Designing an antibody against a DUF971 domain-containing protein

The target is a DUF971 domain-containing protein from Chitinibacteraceae, possibly just one domain of it.

Target sequence: MNPVQLELTPKVLRVSWADLRAEFSFPQLRAECRCTECQAAWLQGEKPDIQPGLVVRDITLIGYYAIQLHFSDGHERGIFPWDYLYKLAINH

Starting antibody Fv, with heavy and light chains each numbered sequentially: VH: QVQLQESGPGLVKPSETLSLTCSISGVSRRLYRDSWIRQSPGKGLEWIGYIYSNRRTDYNPSLKSRLTISVDTSKNQFSLKITSVTAADTAVYYCASVILGENLVGLYWGQGTPVTVSS VL: EIVLTQSPATLSVSPGGRASLSCRASQSIDFFLSWYQQKPGQAPRLVIYGVSYRFTDISPRFSGSRSGTDFNLTISRMQSGDFAVYFCQQEFGGTATFGQGTKLEIK

Computed backbone of the complex, before any changes:
């Protein structure tokens, strides 16, 4: 499910597919991180401490199928497959 | 149309440095992950490393002490250097890139360039 | 290091038949598994990414699946253009490895 457009603004990540357009706030993306570290924390009942003013500083492409988000809190392990972003968009 | 083309010497002497360039045309790159991959005769494919648009690198651990991958954005090129080469570095070298251009993520490969390490 | 072990090394299939190629990862790689096709003298061509998604213009005759750390590529109704060497590739954790390849040849 590769998107047709990707835009990083100061406040949101915009992702467009042929059939769906979505905006994700940076706190939302931080809360939805499913890297190994975040999944382990979630299983122990821990949630990330999302600071006011959290932003995504940078995006890197991971293969043909994912992006890595670099958050301003120093969390850089967040890999977000296009399929996962699509699922987040339709479940809102 | 997006094209990737490897260039560099096809013959390198042992102990010297292998140096290759990948030229990218047909796209203005917003985000990218540039890759080098090689294939030796009779062996499968071996990933060499990545360089990302933020200049972070990931290198194959077996090669990393001898590797440098870099990007020249003004020329829309990225490069590979492997120092202290041996016959084991003889291979066909491919460049590849995942590129976000104007509005699509695409995956592109070069045609490959053979490099022989020989006296 | 994550090792990908492909089997069989060579698979012979009659035209019109079905091929099933296996790739086993030495540890969990989540969905970070792709399949490449390579014909002599050509660069590898992406066929399947993210376990089961077909790359652009890849026939629905190609499908990928996963059971734990075991991954399969299935090609139905084999055509002449499908006989090639196939590699699996993983990209878990920021590094990448390829399997050693399966040669799919005409029976």
């Amino acid at each position: 499910m590769n998107p047709v457009q990707l835009e990083l603004t100061p406040k949101v990540l915009r992702v467009s597919w042929a059939d769906l357009r979505a905006e994700f706030s940076f706190p939302q993306l931080r809360a939805e991180c499913r890297c190994t570290e975040c999944q382990a924390a979630w299983l122990q009942g821990e949630k990330p401490d999302i600071q006011p003013g959290l932003v995504v500083r940078d995006i890197t492409l991971i293969g043909y199928y994912a992006i890595q988000l670099h958050f301003s809190d120093g969390h850089e392990r967040g890999i977000f497959p296009w399929d996962y972003l699509y699922k987040l968009a339709i479940n809102h | 149309q997006v094209q990737l083309q490897e260039s560099g010497p096809g013959l390198v002497k042992p102990s010297e440095t292998l140096s290759l360039t990948c030229s990218i045309s047909g796209v203005s790159r917003r985000l990218y992950r540039d890759s080098w991959i090689r294939q030796s005769p009779g062996k499968g494919l071996e990933w060499i490393g990545y360089i990302y648009s933020n200049r972070r690198t990931d290198y194959n651990p077996s090669l990393k002490s001898r590797l440098t991958i870099s990007v020249d954005t003004s020329k829309n090129q990225f490069s590979l250097k492997i120092t202290s080469v041996t016959a084991a570095d003889t291979a066909v070298y491919y460049c590849a890139s995942v590129i976000l251009g104007e509005n699509l993520v695409g995956l592109y490969w070069g045609q490959g360039t053979p490099v022989t390490v020989s006296s | 290091e994550i090792v990908l072990t492909q089997s069989p090394a060579t698979l012979s299939v009659s035209p019109g038949g079905r091929a099933s190629l296996s790739c086993r990862a030495s540890q969990s790689i989540d969905f970070f598994l792709s399949w490449y096709q390579q014909k002599p003298g050509q660069a590898p061509r992406l066929v399947i990414y993210g376990v089961s998604y077909r790359f652009t213009d890849i026939s629905p005759r190609f499908s990928g699946s996963r059971s734990g750390t075991d991954f399969n590529l299935t090609i139905s109704r084999m055509q002449s253009g499908d006989f090639a060497v196939y590699f699996c590739q993983q990209e878990f954790g920021g590094t990448a490895t390829f399997g050693q390849g399966t040669k799919l040849e005409i029976k």

Every structure and binding outcome here is a computer prediction, not a measurement.

1. Would heavy Y52N, heavy I99L and light G50N together tighten or loosen the grip on the target? Loosen it, by prediction, so the starting design stays. Beforehand, heavy Y52 in CDR-H2 rests against target T60, while heavy I99 and light G50 only graze target L61 and Y65, respectively. The variant cannot be placed reliably on the target, and no single mutation can take the blame.

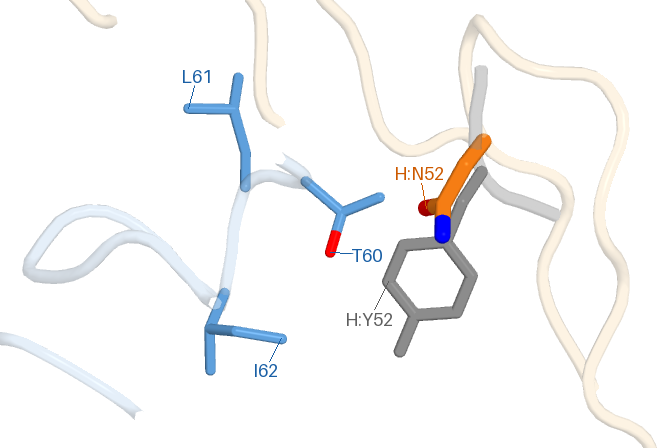
Heavy Y52N near target T60, L61 and I62, with the old side chain gray, the new one orange and target residues blue. In every panel, a dashed line is a polar contact in that particular model; the description keeps to bonds found in a majority of the models.

2. Is combining heavy Y52T, light Y49G and light E91R favourable for binding? No, it is predicted to be unfavourable, and all three are dropped. Glycine removes the light Y49 framework ring that lay against target Y64 and Y65, and arginine reverses the charge of light E91, which hydrogen-bonded to target Y65. Either could matter, as could the change beside target T60, but there is no dependable structure to consult.

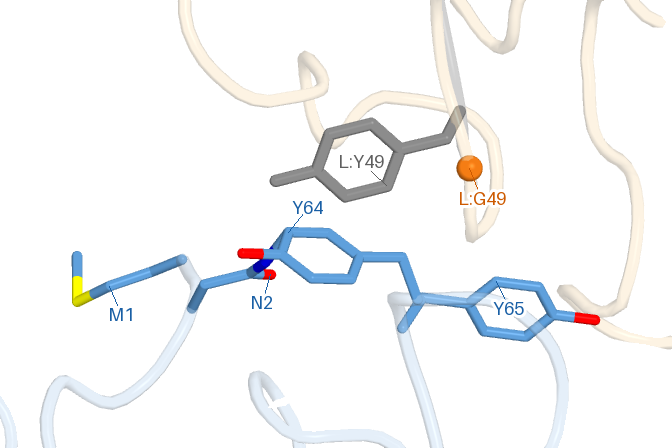
Light Y49G with target M1, N2, Y64 and Y65.

3. How does heavy Y52R alone fare against the best design so far? It fares worse in the prediction, so tyrosine stays. The ring's contact was with target T60, and where the arginine would settle is uncertain. A long, positively charged side chain may be a poor match for this spot.

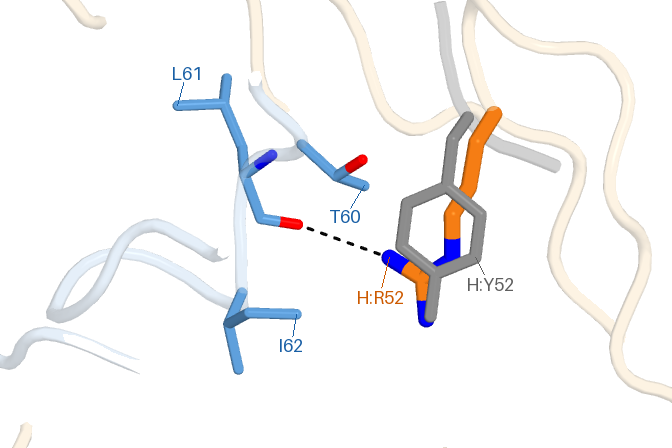
Heavy Y52R with target T60, L61 and I62.

4. Would heavy V105F tighten or loosen the grip? Tighten it, the model predicts, and the mutation is carried forward. In CDR-H3, valine reached only target W82, whereas phenylalanine also meets target N2, P3, L61 and Y64. The larger ring probably fills a mostly hydrophobic hollow, which seems to outweigh the loss of a hydrogen bond from heavy R30 to the backbone of target L6.

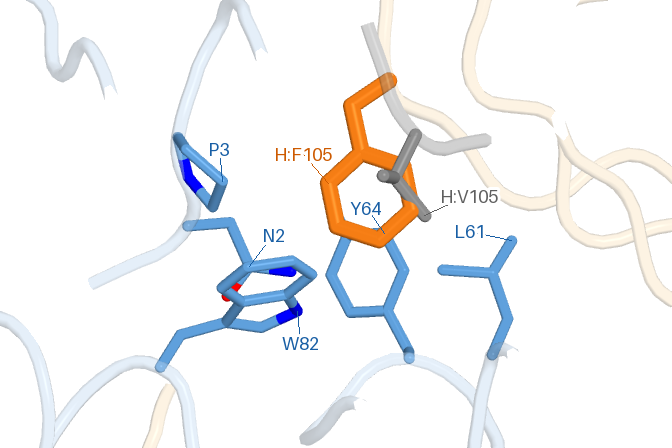
Heavy V105F among target N2, P3, L61, Y64 and W82.

5. Are heavy V98N, light Y53S and light T95P a favourable set? No, predicted binding is far worse, and the set is discarded. Heavy V98 sat against target G63 and Y64, light Y53 touched and hydrogen-bonded to target D83, and light T95 had no lasting contact. The new complex is too uncertain to read. Lost packing or a CDR-L3 loop reshaped by proline could each contribute.

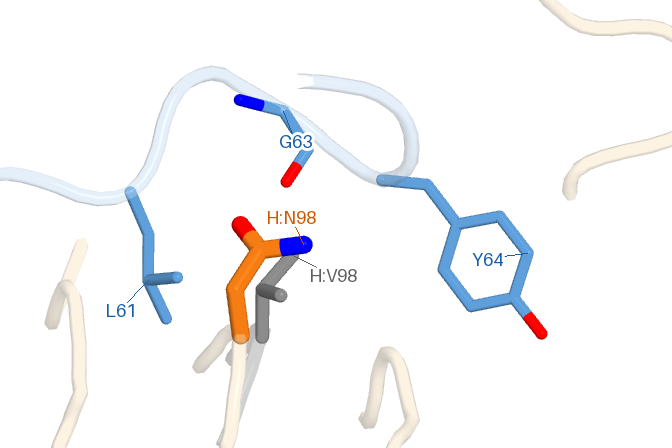
Heavy V98N with target L61, G63 and Y64.

6. How does heavy V98I compare with the best design so far? It is predicted to fare better, and it joins heavy F105. Isoleucine keeps this CDR-H3 position against target G63 and Y64 and also reaches target L61. One extra carbon on a similarly branched side chain likely makes the hydrophobic fit snugger.

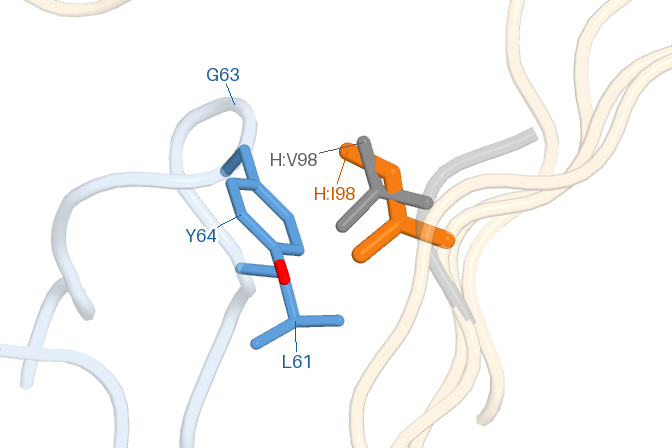
Heavy V98I with target L61, G63 and Y64.

7. Would light G50M strengthen or weaken the hold on the target? Weaken it, by prediction, so glycine remains. This CDR-L2 position goes from brushing target Y65 to lying against target Y65 and P81, and heavy R30 regains its hydrogen bond to the target L6 backbone. These gains do not explain the result: more contact need not mean a better design.

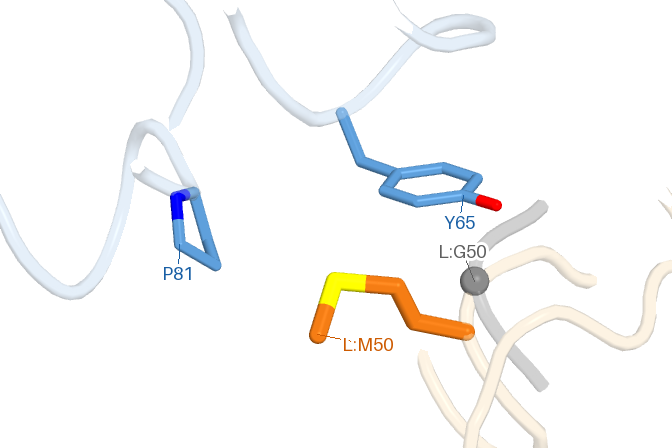
Light G50M beside target Y65 and P81.

8. Is heavy Y52N favourable on its own? It is about neutral in the prediction and is not adopted. Asparagine leans on target T60 as tyrosine did, so the ring appears dispensable. This points toward the other mutations in round 1, although the surrounding design has changed since then.

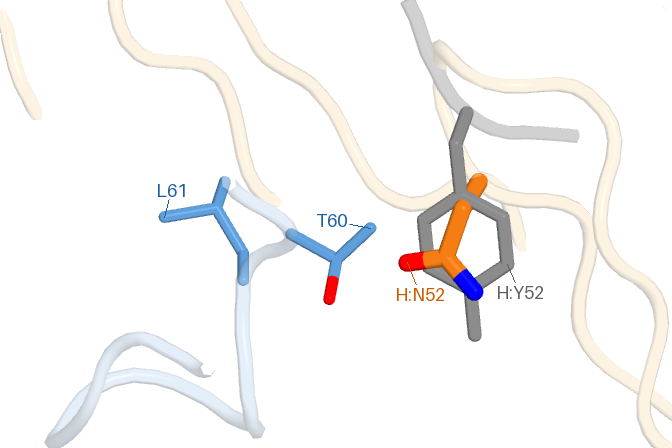
Heavy Y52N beside target T60 and L61.

9. How does a variant with heavy L31W, heavy Y52F and light Y49I fare? About equally, as computed, and none is kept. In CDR-H1, heavy W31 retains target I59 but trades target L61 for L6 and L8, while heavy L100 picks up target L61. Heavy F52 still meets target T60. Light I49 stays against target Y64 and Y65 but lacks tyrosine's hydrogen bond to target N2, and the backbone hydrogen bond between heavy N103 and target V4 also goes. Gains and losses may cancel.

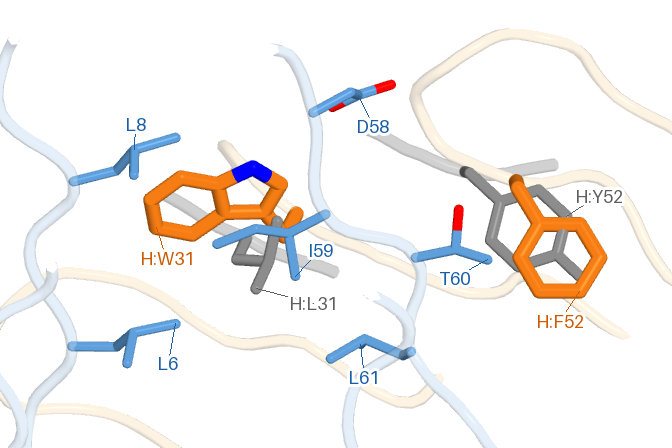
Heavy L31W and Y52F with target L6, L8, D58, I59, T60 and L61.

10. Would light Y53E tighten or loosen the grip? Probably neither, the model says, and tyrosine is retained. A ring that touched and hydrogen-bonded to target D83 gives way to a negative charge close to that negative residue. The contacts would suggest a penalty and do not explain its absence.

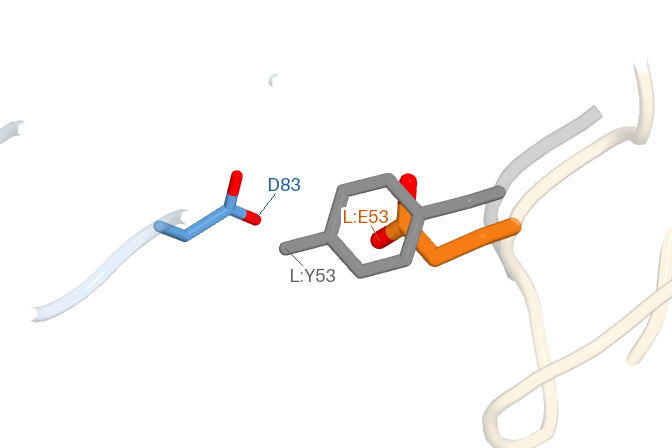
Light Y53E beside target D83.

11. Is pairing heavy N103G with light F32M favourable? Yes, it is predicted to be favourable, and both are carried forward. Heavy G103 keeps the backbone-to-backbone hydrogen bond with target V4, and light M32 in CDR-L1 covers target I62, Y65 and I79 as phenylalanine did. With partners unchanged, the cause is unclear. Glycine may ease a turn in CDR-H3, or flexible methionine may fit more closely, but neither is tested alone.

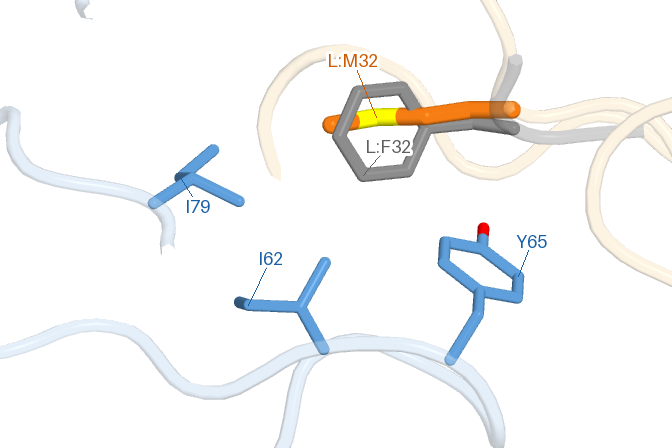
Light F32M with target I62, Y65 and I79.

12. How does the design fare with heavy R30G, heavy L107D and light F92L? Better, by prediction, and all three are kept. Heavy R30 and L107 only skimmed target L6 and Y64, respectively, and light F92 had no stable contact. None of the replacements holds a steady contact either. Elsewhere, light L46 gains packing against target Y64, light Y49 against target N2, and light Y53 against target Y65. The benefit may be indirect, through a small resettling of the light chain.

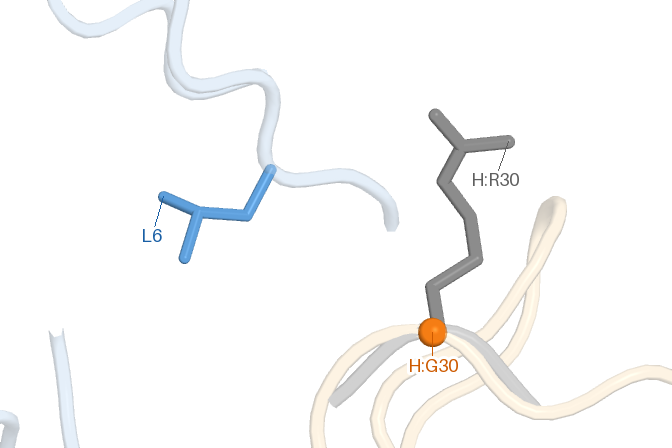
Heavy R30G with target L6.

13. Would heavy L31S, heavy L100D and light Y49F tighten or loosen the grip? Loosen it greatly, the model predicts, so they are rejected. Heavy L31 covered target I59 and L61, heavy L100 nestled against target V4, L6 and W82, and light Y49 hydrogen-bonded to target N2. No trustworthy arrangement emerges for the variant. Polar or charged groups on those oily patches are plausibly costly, and phenylalanine lacks tyrosine's hydroxyl, but the effects cannot be separated.

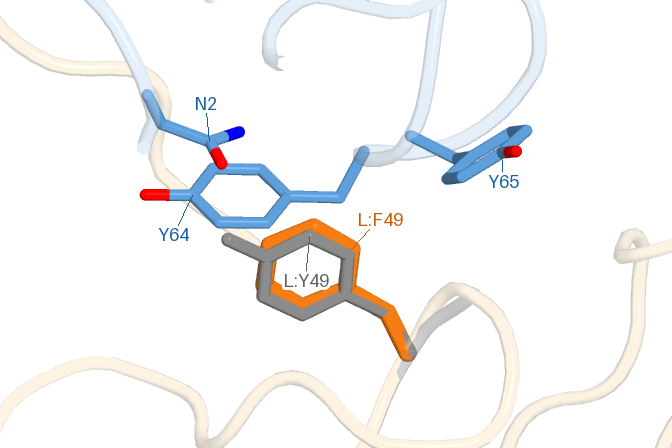
Light Y49F, laid onto the earlier design's pose, with target N2, Y64 and Y65.

14. Is heavy Y32W a favourable mutation? It is predicted to be neither helpful nor harmful, and is left out. Both rings at this CDR-H1 position make only glancing contact with target L61, so the extra bulk seems to find nothing more to hold.

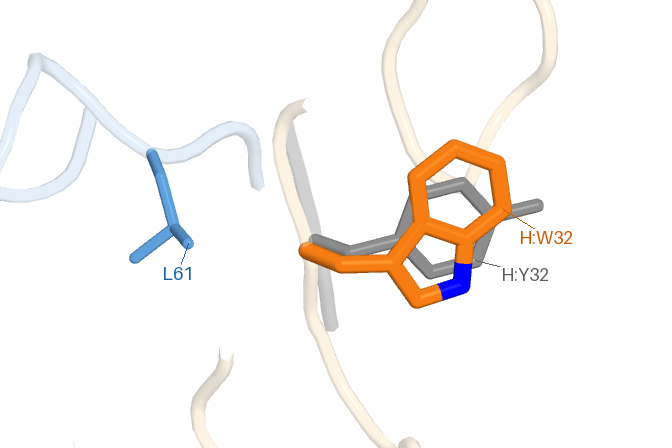
Heavy Y32W near target L61.

15. How does heavy I98N fare against the best design so far? It fares worse in the prediction, and isoleucine stays. Asparagine keeps contact with target G63 but loses target L61 and Y64. Together with round 6, this suggests that the position needs a nonpolar side chain with enough reach to span all three.

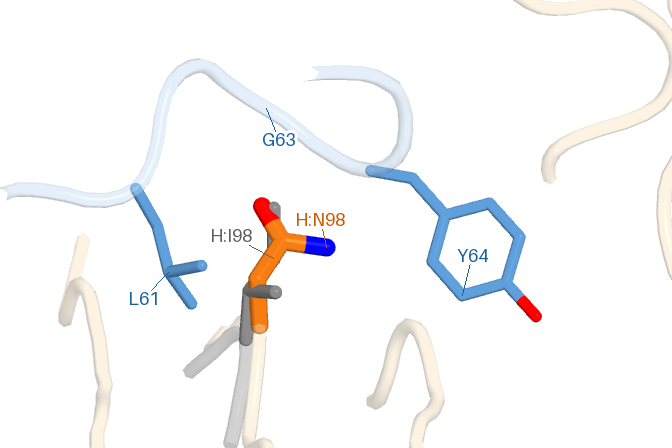
Heavy I98N with target L61, G63 and Y64.

16. Would heavy F105N with heavy G106S strengthen or weaken the hold? Weaken it sharply, by prediction, and neither is kept. Heavy F105 lay among target N2, P3, L61, Y64 and W82, with a backbone hydrogen bond to that Y64, which heavy G106 hardly touched. The variant has no reliable docked position. Losing the ring is a likely cause given round 4, though the serine may contribute.

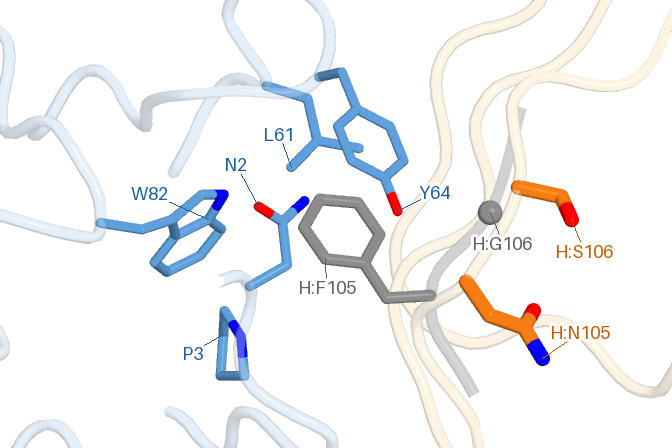
Heavy F105N and G106S with target N2, P3, L61, Y64 and W82.

17. Is light Y49I favourable by itself? No, it is predicted to be strongly unfavourable, so tyrosine stays. Light Y49 pressed against target N2, Y64 and Y65 and hydrogen-bonded to that N2, while the isoleucine variant cannot be placed with confidence. Yet the same mutation was part of a neutral set in round 9. Its companions there may have compensated, or later mutations may have made the design more reliant on this tyrosine.

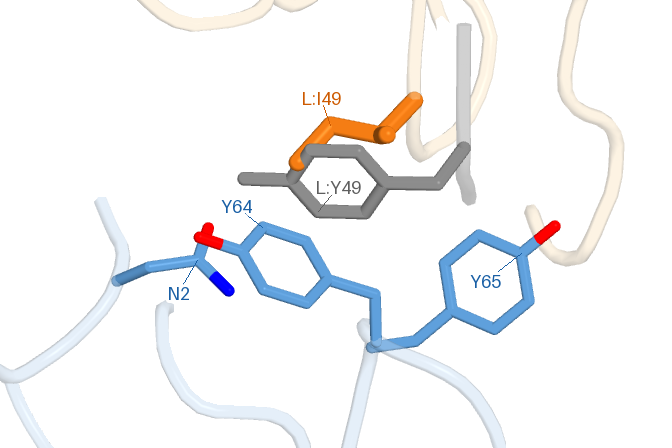
Light Y49I with target N2, Y64 and Y65.

The best design overall comes from round 12. It carries heavy R30G, V98I, N103G, V105F and L107D, plus light F32M and F92L. It is predicted to bind far better than the start, with moderate confidence in the modelled interface.

Final sequence: VH: QVQLQESGPGLVKPSETLSLTCSISGVSRGLYRDSWIRQSPGKGLEWIGYIYSNRRTDYNPSLKSRLTISVDTSKNQFSLKITSVTAADTAVYYCASIILGEGLFGDYWGQGTPVTVSS VL: EIVLTQSPATLSVSPGGRASLSCRASQSIDFMLSWYQQKPGQAPRLVIYGVSYRFTDISPRFSGSRSGTDFNLTISRMQSGDFAVYFCQQELGGTATFGQGTKLEIK

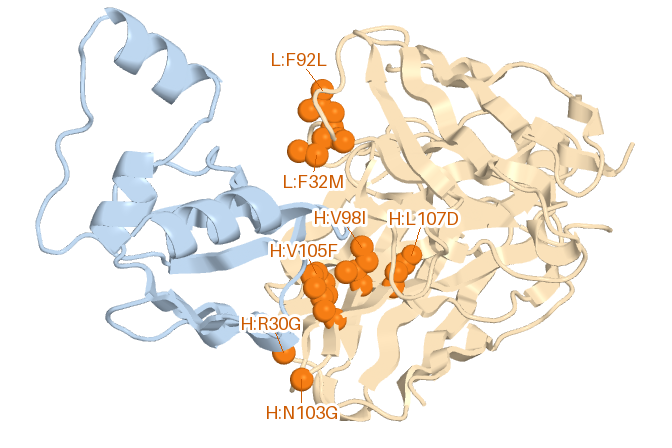
The whole final complex, with the target pale blue, the binder pale orange and side chains that differ from the start as orange spheres.

What does this target want from a binder? The predictions favour a hydrophobic CDR-H3 against the surface around target L61, Y64 and W82. The clearest evidence supports an aromatic ring at heavy 105 and isoleucine at heavy 98, each a gain on its own. Around them, heavy L100 covers target V4, L6 and W82, heavy L31 covers target I59 and L61, and the backbones of heavy G103 and L104 pair with that of target V4. Heavy N54 adds a hydrogen bond to target D58.

On the light chain, the favoured design surrounds target Y64 and Y65 with aromatic and other nonpolar side chains: light F31, M32, L46, Y49, Y53 and F55. Tyrosine at light 49, which also hydrogen-bonds to target N2, matters greatly in the final setting. Light 53 and heavy 32 appear more forgiving, and heavy 52 accepts asparagine.

The predictions argue against asparagine at heavy 98, arginine at heavy 52 and methionine at light 50. They also disfavour small polar or charged replacements at heavy 31, 100 and 105, though that evidence comes only from combined mutations.